# Tuning a minibinder against a Mucilaginibacter DUF5655 protein

The starting design was a 69-residue minibinder modelled against a DUF5655 domain-containing protein from Mucilaginibacter. Every structure and binding outcome here was computed, and none was measured.

Target sequence: MLAFDKILAEVADWEKVLVGVTPNCIVFTRRVGFLIIRPMKKWLDIKFYSAGPHPEKPVIKSKAVGNKFENHIRVDTADDIRPGLFVYIRQSYELMRRKRSNSDIVHLNEAERSGEDQSS

Starting binder: ENLRVVKDKKRNVLYLVTDKGEIVAYAYSGSNRKLFVVTSNPEIAKAARKAGVPVLTKEEASKIFEAMQ

Here is the predicted structure of the unmutated complex.
Amino acid sequence: MLAFDKILAEVADWEKVLVGVTPNCIVFTRRVGFLIIRPMKKWLDIKFYSAGPHPEKPVIKSKAVGNKFENHIRVDTADDIRPGLFVYIRQSYELMRRKRSNSDIVHLNEAERSGEDQSS
Amino acid sequence: ENLRVVKDKKRNVLYLVTDKGEIVAYAYSGSNRKLFVVTSNPEIAKAARKAGVPVLTKEEASKIFEAMQ
Repeated sequence: MLAFDKILAEVADWEKVLVGVTPNCIVFTRRVGFLIIRPMKKWLDIKFYSAGPHPEKPVIKSKAVGNKFENHIRVDTADDIRPGLFVYIRQSYELMRRKRSNSDIVHLNEAERSGEDQSS
Repeated sequence: ENLRVVKDKKRNVLYLVTDKGEIVAYAYSGSNRKLFVVTSNPEIAKAARKAGVPVLTKEEASKIFEAMQ
């Protein structure tokens, strides 16, 4: 079973979740993107948001973006999909579903640009 | 609750809205990109199909992901 299949099976059935695709990533949205998955050759880049800094493992990168933090987790195999990951994704879902105006659109565009892998 | 999908082609955004006009979710379609939905909610699936947005099974979505990798 692919790591992506585990995530899809859990998250796609959450209330009012939509799944979309860009050329380089799959974006899960409730109101805006809360989980962005970029498939790499042999691993997944999992991006999610938090209200405060998220320096703890398995997060390998956390940076401030507007009033939120953008966090990355590397997943190599399905065994890396642990219950704690879904807690983080759920927190991102709840954070990002709150009604916002232009800032929500900015976050969505940034997620799409990261998925395009064209910033290099 | 009656839900509708509204496309904003100018911004390349697709909105899921209530019949009261409240935006409850959105996704972006991009000028060169395709949107699809995977949903267990039959009302959302029906609204997406009326808007011309494909509704995929989890298996179909997994195949798209595999093709991207």

The binder's third and fourth strands lay against the target around Leu18 to Val21 and Arg30. Its second helix set Phe65 and Met68 on a hydrophobic patch that included target Phe4, Ile26 and Pro39, while its Tyr28 and Arg33 reached toward the target's C-terminal end. Each candidate was made by mutating the working design, the best binder so far, and was compared with it.

## Candidate 1

The binder received methionine in place of Ala27, alanine in place of Val38, proline in place of Glu66 and serine in place of Gln69. Ala27 had grazed target Thr29, and Val38 had rested on target Ala12 and Val19. Glu66 had touched target Leu2 near the like-charged Asp5, and Gln69 had met target Pro39 and the Met40 backbone.

Looser binding was predicted, so the starting design stayed. No reliable pose emerged. Proline may have disrupted the second helix, but the mutations could not be separated.

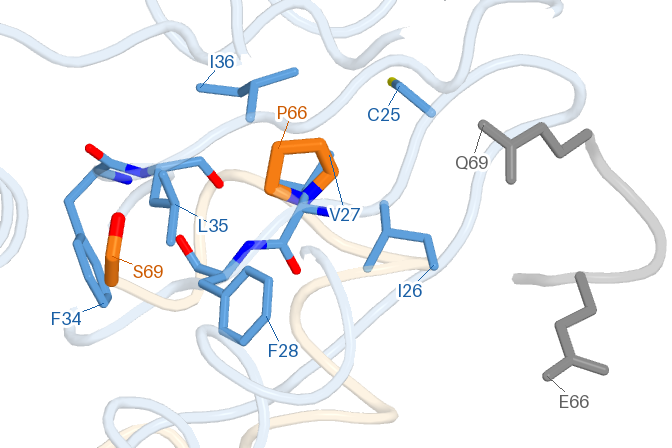
Binder mutations Gln69Ser and Glu66Pro near target Cys25, Ile26 and Val27, with old side chains gray, new ones orange and target residues blue. These views use one predicted model apiece and draw its polar contacts as dashes; some don't hold up in repeat predictions, and the text doesn't count them.

## Candidate 2

This candidate had phenylalanine in place of Ser62, a second-helix residue that had hydrogen-bonded to target Asp5.

The result was a predicted affinity loss, with no dependable pose. A bulky ring cannot donate that hydrogen bond, which probably made it a poor neighbour for the carboxylate.

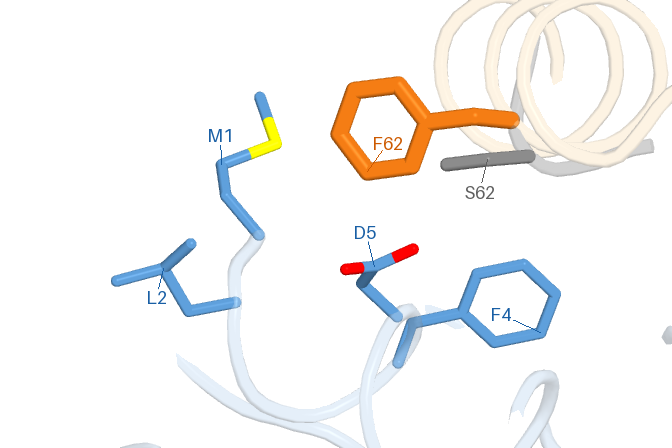
Binder mutation Ser62Phe with target Met1, Leu2, Phe4 and Asp5.

## Candidate 3

Tyrosine went in place of Glu1, which had formed a salt bridge from the binder's N-terminus to target Lys16.

The mutant was expected to bind less avidly than the working design. Its placement was uncertain, and losing the charge pair was a plausible cause.

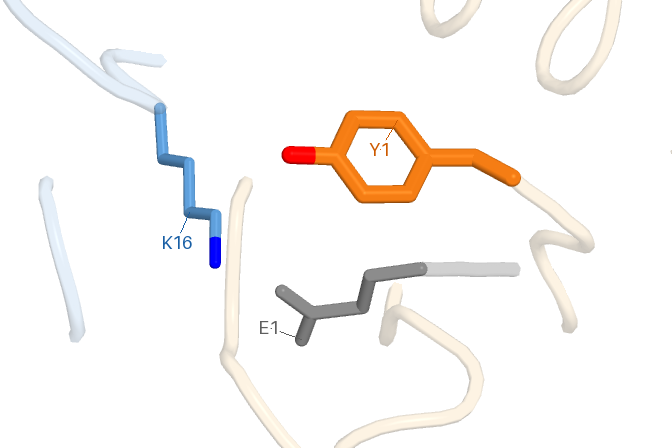
Binder mutation Glu1Tyr beside target Lys16.

## Candidate 4

The mutations were aspartate in place of Glu1, alanine in place of Tyr28, valine in place of Ile44 and arginine in place of Ala61. Glu1 and Ile44 had both contacted target Lys16. Tyr28 had leaned on target Leu108 and Glu112, and Ala61 had brushed target Phe4 and Leu8.

With these introduced, the prediction was looser binding and an unresolved pose. Removing the tyrosine ring or putting a charge beside hydrophobic residues could each have contributed.

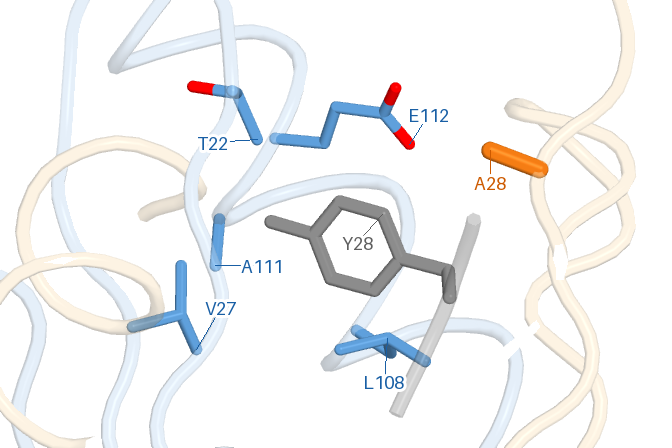
Binder mutation Tyr28Ala near target Leu108, Ala111 and Glu112.

## Candidate 5

This one combined tyrosine in place of Phe36, leucine in place of Ile44, histidine in place of Phe65 and valine in place of Met68. On the target, Phe36 had covered Val19 and Val21, and Ile44 had touched Lys16. Phe65 had sat among target Phe4, Ile26, Pro39 and Leu44, with Met68 alongside on target Val21, Asn24 to Ile26 and Pro39.

Predicted affinity fell, and no trustworthy complex formed. The helix may have lost too much hydrophobic surface.

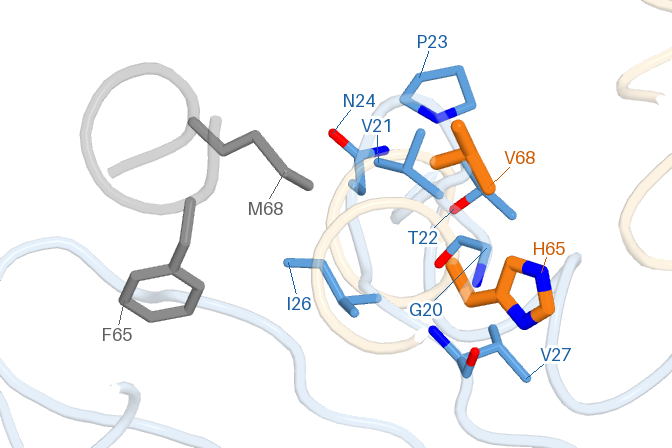
Binder mutations Met68Val and Phe65His near target Val21, Asn24 and Ile26.

## Candidate 6

The only mutation was lysine in place of Tyr28, the loop residue lying against target Leu108 and Glu112.

The mutant was predicted to bind less avidly and could not be placed with confidence. Lysine might have paired with the glutamate, but this arrangement apparently depended more on the ring's packing.

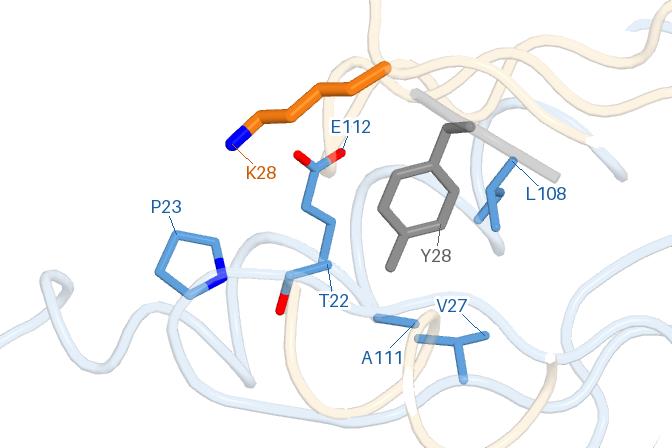
Binder mutation Tyr28Lys near target Leu108, Ala111 and Glu112.

## Candidate 7

Here the binder carried threonine in place of Leu3, methionine in place of Val24, leucine in place of Ala25 and tryptophan in place of Phe65. Leu3 had skimmed target Lys16. Val24 and Ala25 had hydrogen-bonded to target Arg30 and touched target Lys16 and Leu18, respectively. Phe65 had occupied the hydrophobic patch.

Modelled binding loosened, leaving no clear pose. Larger side chains may have crowded the strand contact or the patch.

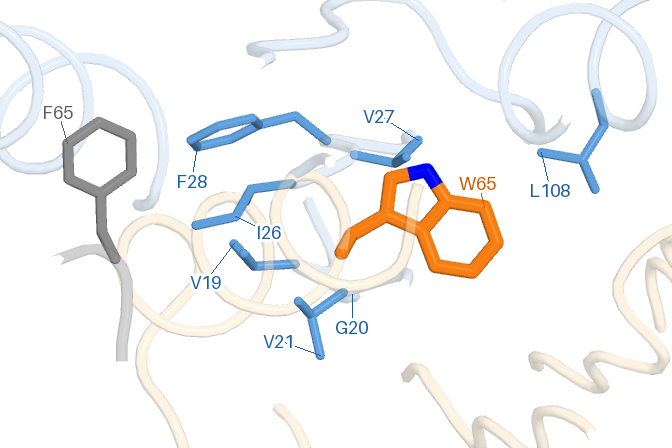
Binder mutation Phe65Trp near target Val19, Val21 and Ile26.

## Candidate 8

The set was lysine in place of Glu1, proline in place of Ala25, lysine in place of Phe65 and tyrosine in place of Glu66. Their target partners had included Lys16, the Arg30 backbone, the hydrophobic patch and Leu2, respectively.

This gave a predicted affinity loss and no settled pose. The suspects included a reversed charge, a proline lacking the backbone NH used in strand pairing, and a lysine aimed at a greasy surface.

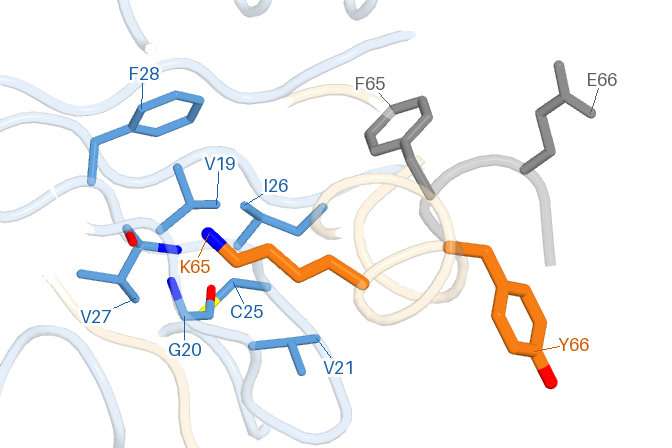
Binder mutations Phe65Lys and Glu66Tyr near target Val19, Val21 and Ile26.

## Candidate 9

The binder took serine in place of Thr18, glutamine in place of Arg33, asparagine in place of Leu35 and lysine in place of Val37. Thr18 had no lasting target contact. Arg33 had touched target Thr22 and Pro23 and formed salt bridges with target Glu112 and Glu116. Leu35 had grazed target Gly20, and Val37 had rested on target Leu18.

The mutant was expected to bind more avidly, and it became the working design.

The pose shifted. Gln33 lay against target Gly20, Thr22 and Val27 and hydrogen-bonded to target Thr29. Asn35 and Lys37 both met target Leu18, while Ser18 stayed clear. Binder Tyr26 moved onto target Lys16 and Leu18 as Glu1 and Val24 lost their contacts. The group may have helped the fourth strand settle along the target's strand, though no single mutation could be credited.

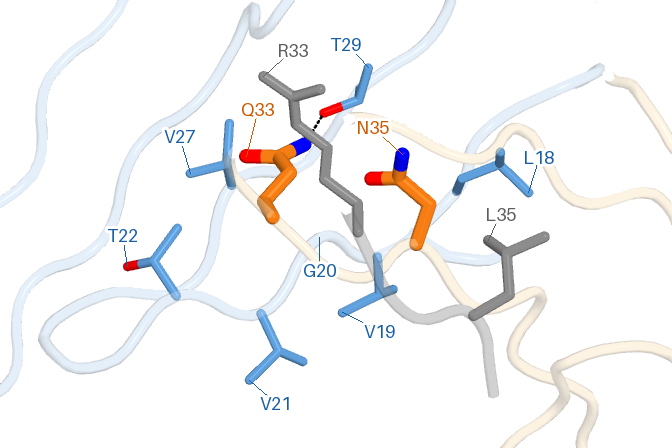
Binder mutations Arg33Gln and Leu35Asn with target Leu18, Gly20, Thr22, Val27 and Thr29.

## Candidate 10

Isoleucine went in place of Phe36, which had paired its backbone with target Val19 and laid its ring on target Val21.

Much looser binding was predicted, without a reliable pose. Isoleucine suits strands, but in these surroundings the smaller side chain may have left a gap.

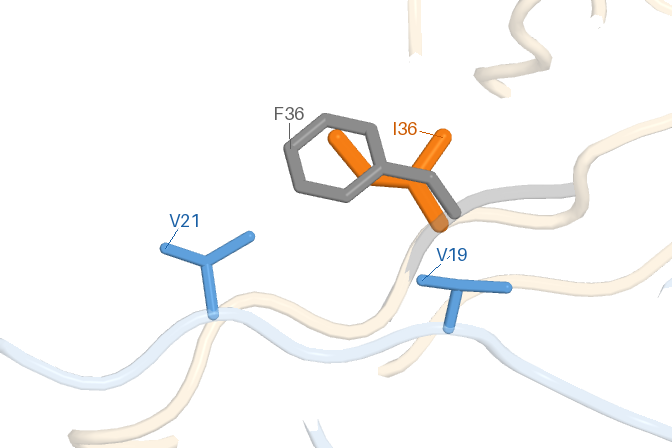
Binder mutation Phe36Ile with target Val19 and Val21.

## Candidate 11

This candidate had phenylalanine in place of Tyr15, leucine in place of Lys34, threonine in place of Phe36 and histidine in place of Phe65. Tyr15 had touched target Val106. Lys34 and Phe36 had made backbone hydrogen bonds to target Val21 and Val19, respectively, and Phe65 had filled the patch, now including target Ile37.

The predicted affinity loss was large, and the pose was undefined. Swapping two phenyl rings for polar groups probably weakened the hydrophobic packing.

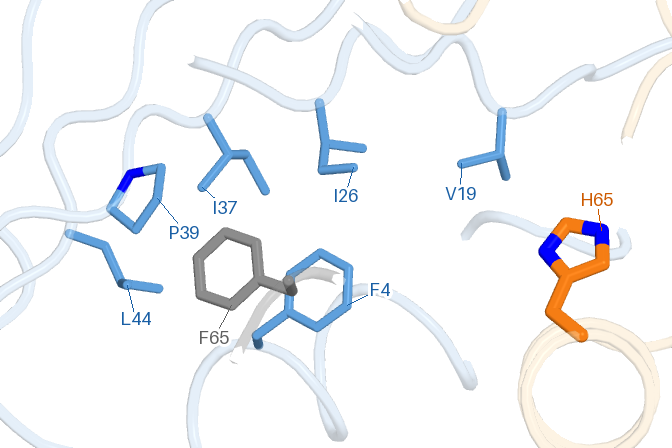
Binder mutation Phe65His among target Phe4, Ile26, Ile37, Pro39 and Leu44.

## Candidate 12

The mutations were serine in place of Asp8, methionine in place of Tyr26, glutamate in place of Lys34 and isoleucine in place of Phe36. Asp8 had no consistent partner. Tyr26 had touched target Lys16 and Leu18 and hydrogen-bonded to the target backbone at Lys16 and Val17. Lys34 and Phe36 had paired with the target strand.

The mutant was expected to bind less avidly, and its placement was unclear. Ile36 had already fared poorly alone, so the other mutations' effects remained unknown.

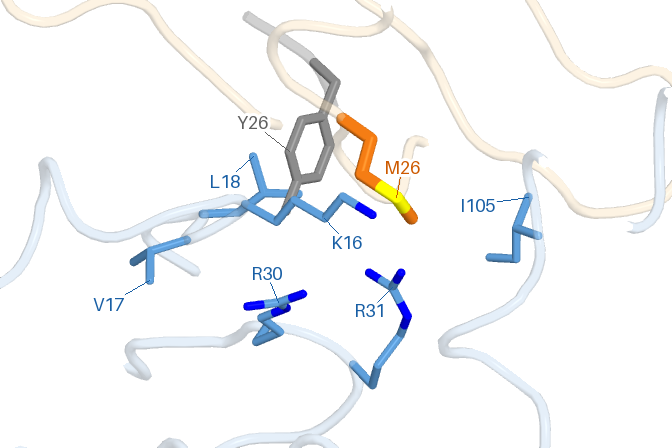
Binder mutation Tyr26Met near target Lys16, Val17 and Leu18.

## Candidate 13

Leucine went in place of Phe65, whose ring had contacted target Phe4, Ile26, Ile37, Pro39 and Leu44.

Predicted binding was far looser, with no credible pose. Since leucine is also hydrophobic, the patch seemed to need the ring's size and flat shape as well.

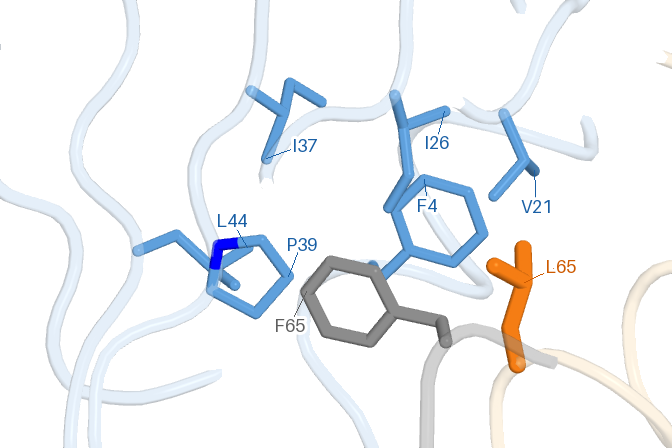
Binder mutation Phe65Leu among target Phe4, Ile26, Ile37, Pro39 and Leu44.

## Candidate 14

This candidate had valine in place of Lys34, a fourth-strand residue whose backbone had hydrogen-bonded to that of target Val21.

A large affinity gain was predicted, making this the working design.

Val34 kept the same backbone pairing. The pose shifted again, with binder Met68 picking up target Asn24 and binder Tyr26 leaving the target. These contacts did not explain so large a gain. Valine favors strand geometry, so it may have steadied the pairing.

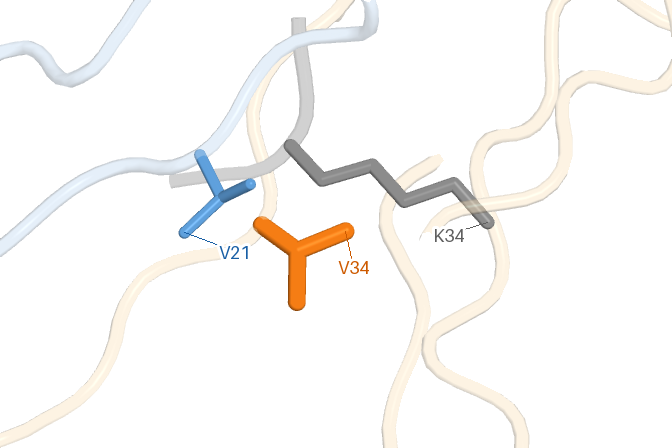
Binder mutation Lys34Val beside target Val21.

## Candidate 15

The binder received phenylalanine in place of Val5, methionine in place of Lys58, glutamine in place of Glu66 and aspartate in place of Gln69. Val5 had touched target Val21. Lys58 had lain along target Leu8 and Ala9, forming a salt bridge with target Asp13. Glu66 had no steady partner, and Gln69 had met target Pro39 and the Met40 backbone.

The mutant was expected to bind far less avidly, and no firm pose was found. The lost salt bridge or crowding at position 5 may have contributed.

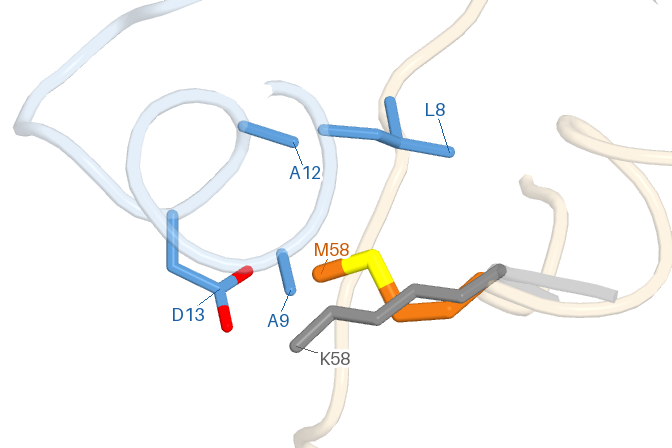
Binder mutation Lys58Met with target Leu8, Ala9, Ala12 and Asp13.

## Candidate 16

Leucine went in place of Ala61, a small second-helix residue that had rested on target Leu8.

The prediction was much looser binding, so the alanine stayed.

Leu61 reached target Phe4, Leu8 and Val19, and binder Phe65 gained target Ile26 and Ile37. However, binder Lys58 lost target Ala9, and binder Ile64 lost target Val21. The extra bulk may have strained the fit, although the contacts alone did not account for the drop.

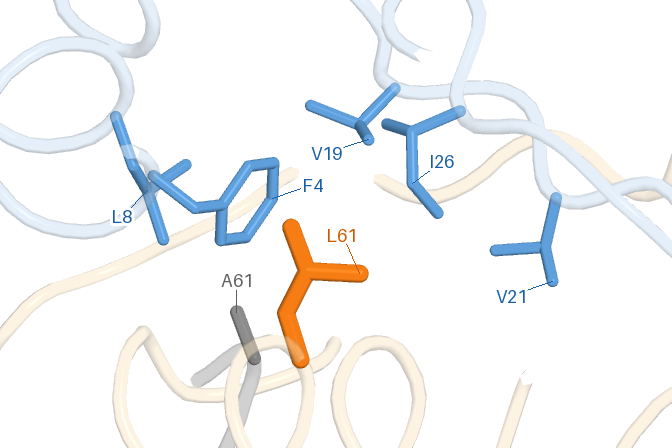
Binder mutation Ala61Leu with target Phe4, Leu8, Val19 and Val21.

## Candidate 17

This set was methionine in place of Val34, lysine in place of Thr39, valine in place of Phe65 and aspartate in place of Gln69. Val34 had paired with target Val21, and Thr39 had brushed target Asp13. Phe65 had contacted target Phe4, Pro39 and Leu44, and Gln69 had met target Pro39 and Met40.

Predicted affinity dropped sharply, and the pose was unresolved. Giving up Val34 and the Phe65 ring were both likely contributors.

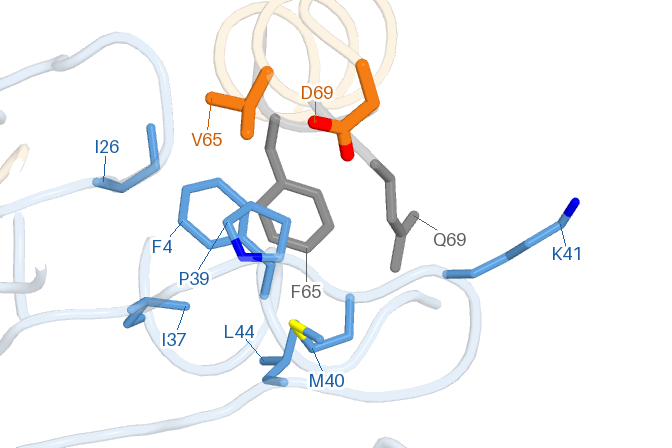
Binder mutations Phe65Val and Gln69Asp near target Phe4, Pro39, Met40 and Leu44.

## Candidate 18

The binder carried arginine in place of Tyr26, lysine in place of Tyr28, isoleucine in place of Phe36 and leucine in place of Ala61. Neither tyrosine still had a steady target contact. Phe36 had paired with target Val19 and covered target Val21, while Ala61 had touched target Leu8.

The mutant was predicted to bind more avidly and became the working design.

Arg26 and Lys28 made no lasting target contact. Ile36 kept the backbone pairing and now rested its side chain on target Val19. Leu61 met target Phe4, Leu8 and Val19, with much the same neighbouring changes as in candidate 16, and binder Gln69 lost its hydrogen bond to target Met40.

Ile36, Leu61 and Lys28 had each lowered predicted affinity alone. With Ile36 and Leu61 both touching target Val19, removing the ring may have made room for the leucine, and position 28 had by now left the interface. The pair was never tested by itself, so this remained an inference.

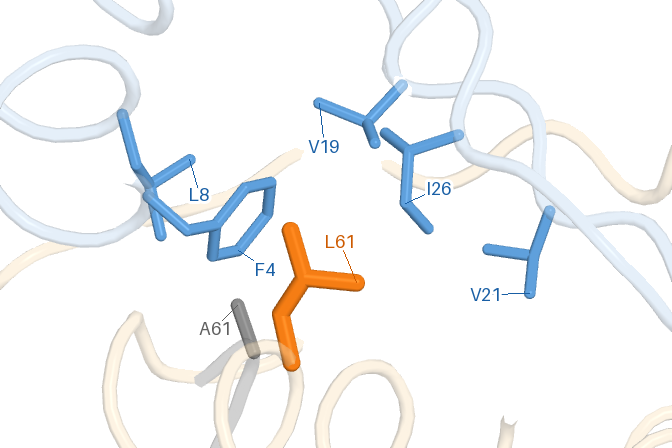
Binder mutation Ala61Leu with target Phe4, Leu8, Val19 and Ile26.

## What the target wanted

Candidate 18 was the best design overall, carrying forward the mutations of candidates 9 and 14 along with its own. It was predicted to bind far better than the start, with a confidently modelled interface.

Final binder: ENLRVVKDKKRNVLYLVSDKGEIVARAKSGSNQVNIKVTSNPEIAKAARKAGVPVLTKEELSKIFEAMQ

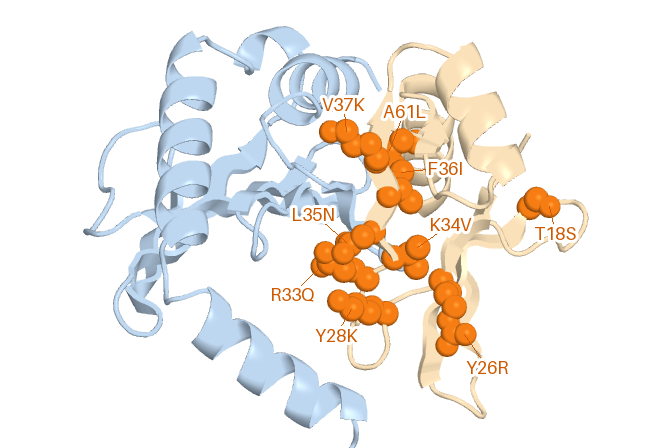
The final complex, with the target pale blue, the binder pale orange and side chains that differ from the start as orange spheres.

The predictions favored a binder strand paired with the target's strand, with Val34 bonded to the backbone of target Val21 and Ile36 to that of target Val19. Strand-forming hydrophobic residues suited these positions, with binder Val38 covering target Ala12 and Val19. Longer polar side chains fitted alongside: Gln33 bonded to target Thr29, and Asn35 and Lys37 lay over target Leu18.

On the second helix, the predictions favored phenylalanine at 65 against target Phe4, Ile26, Ile37, Pro39 and Leu44, flanked by Met68. At the rim, the best design kept a small hydrogen-bonding Ser62 for target Asp5 and a positive Lys58 for target Asp13.

The predictions argued against bulk at binder position 62 and against replacing Phe65, since every candidate that replaced it fared worse, including leucine alone. They also argued against resizing 36 or 61 separately: leucine at 61 was favored only in a design that also had the smaller isoleucine at 36.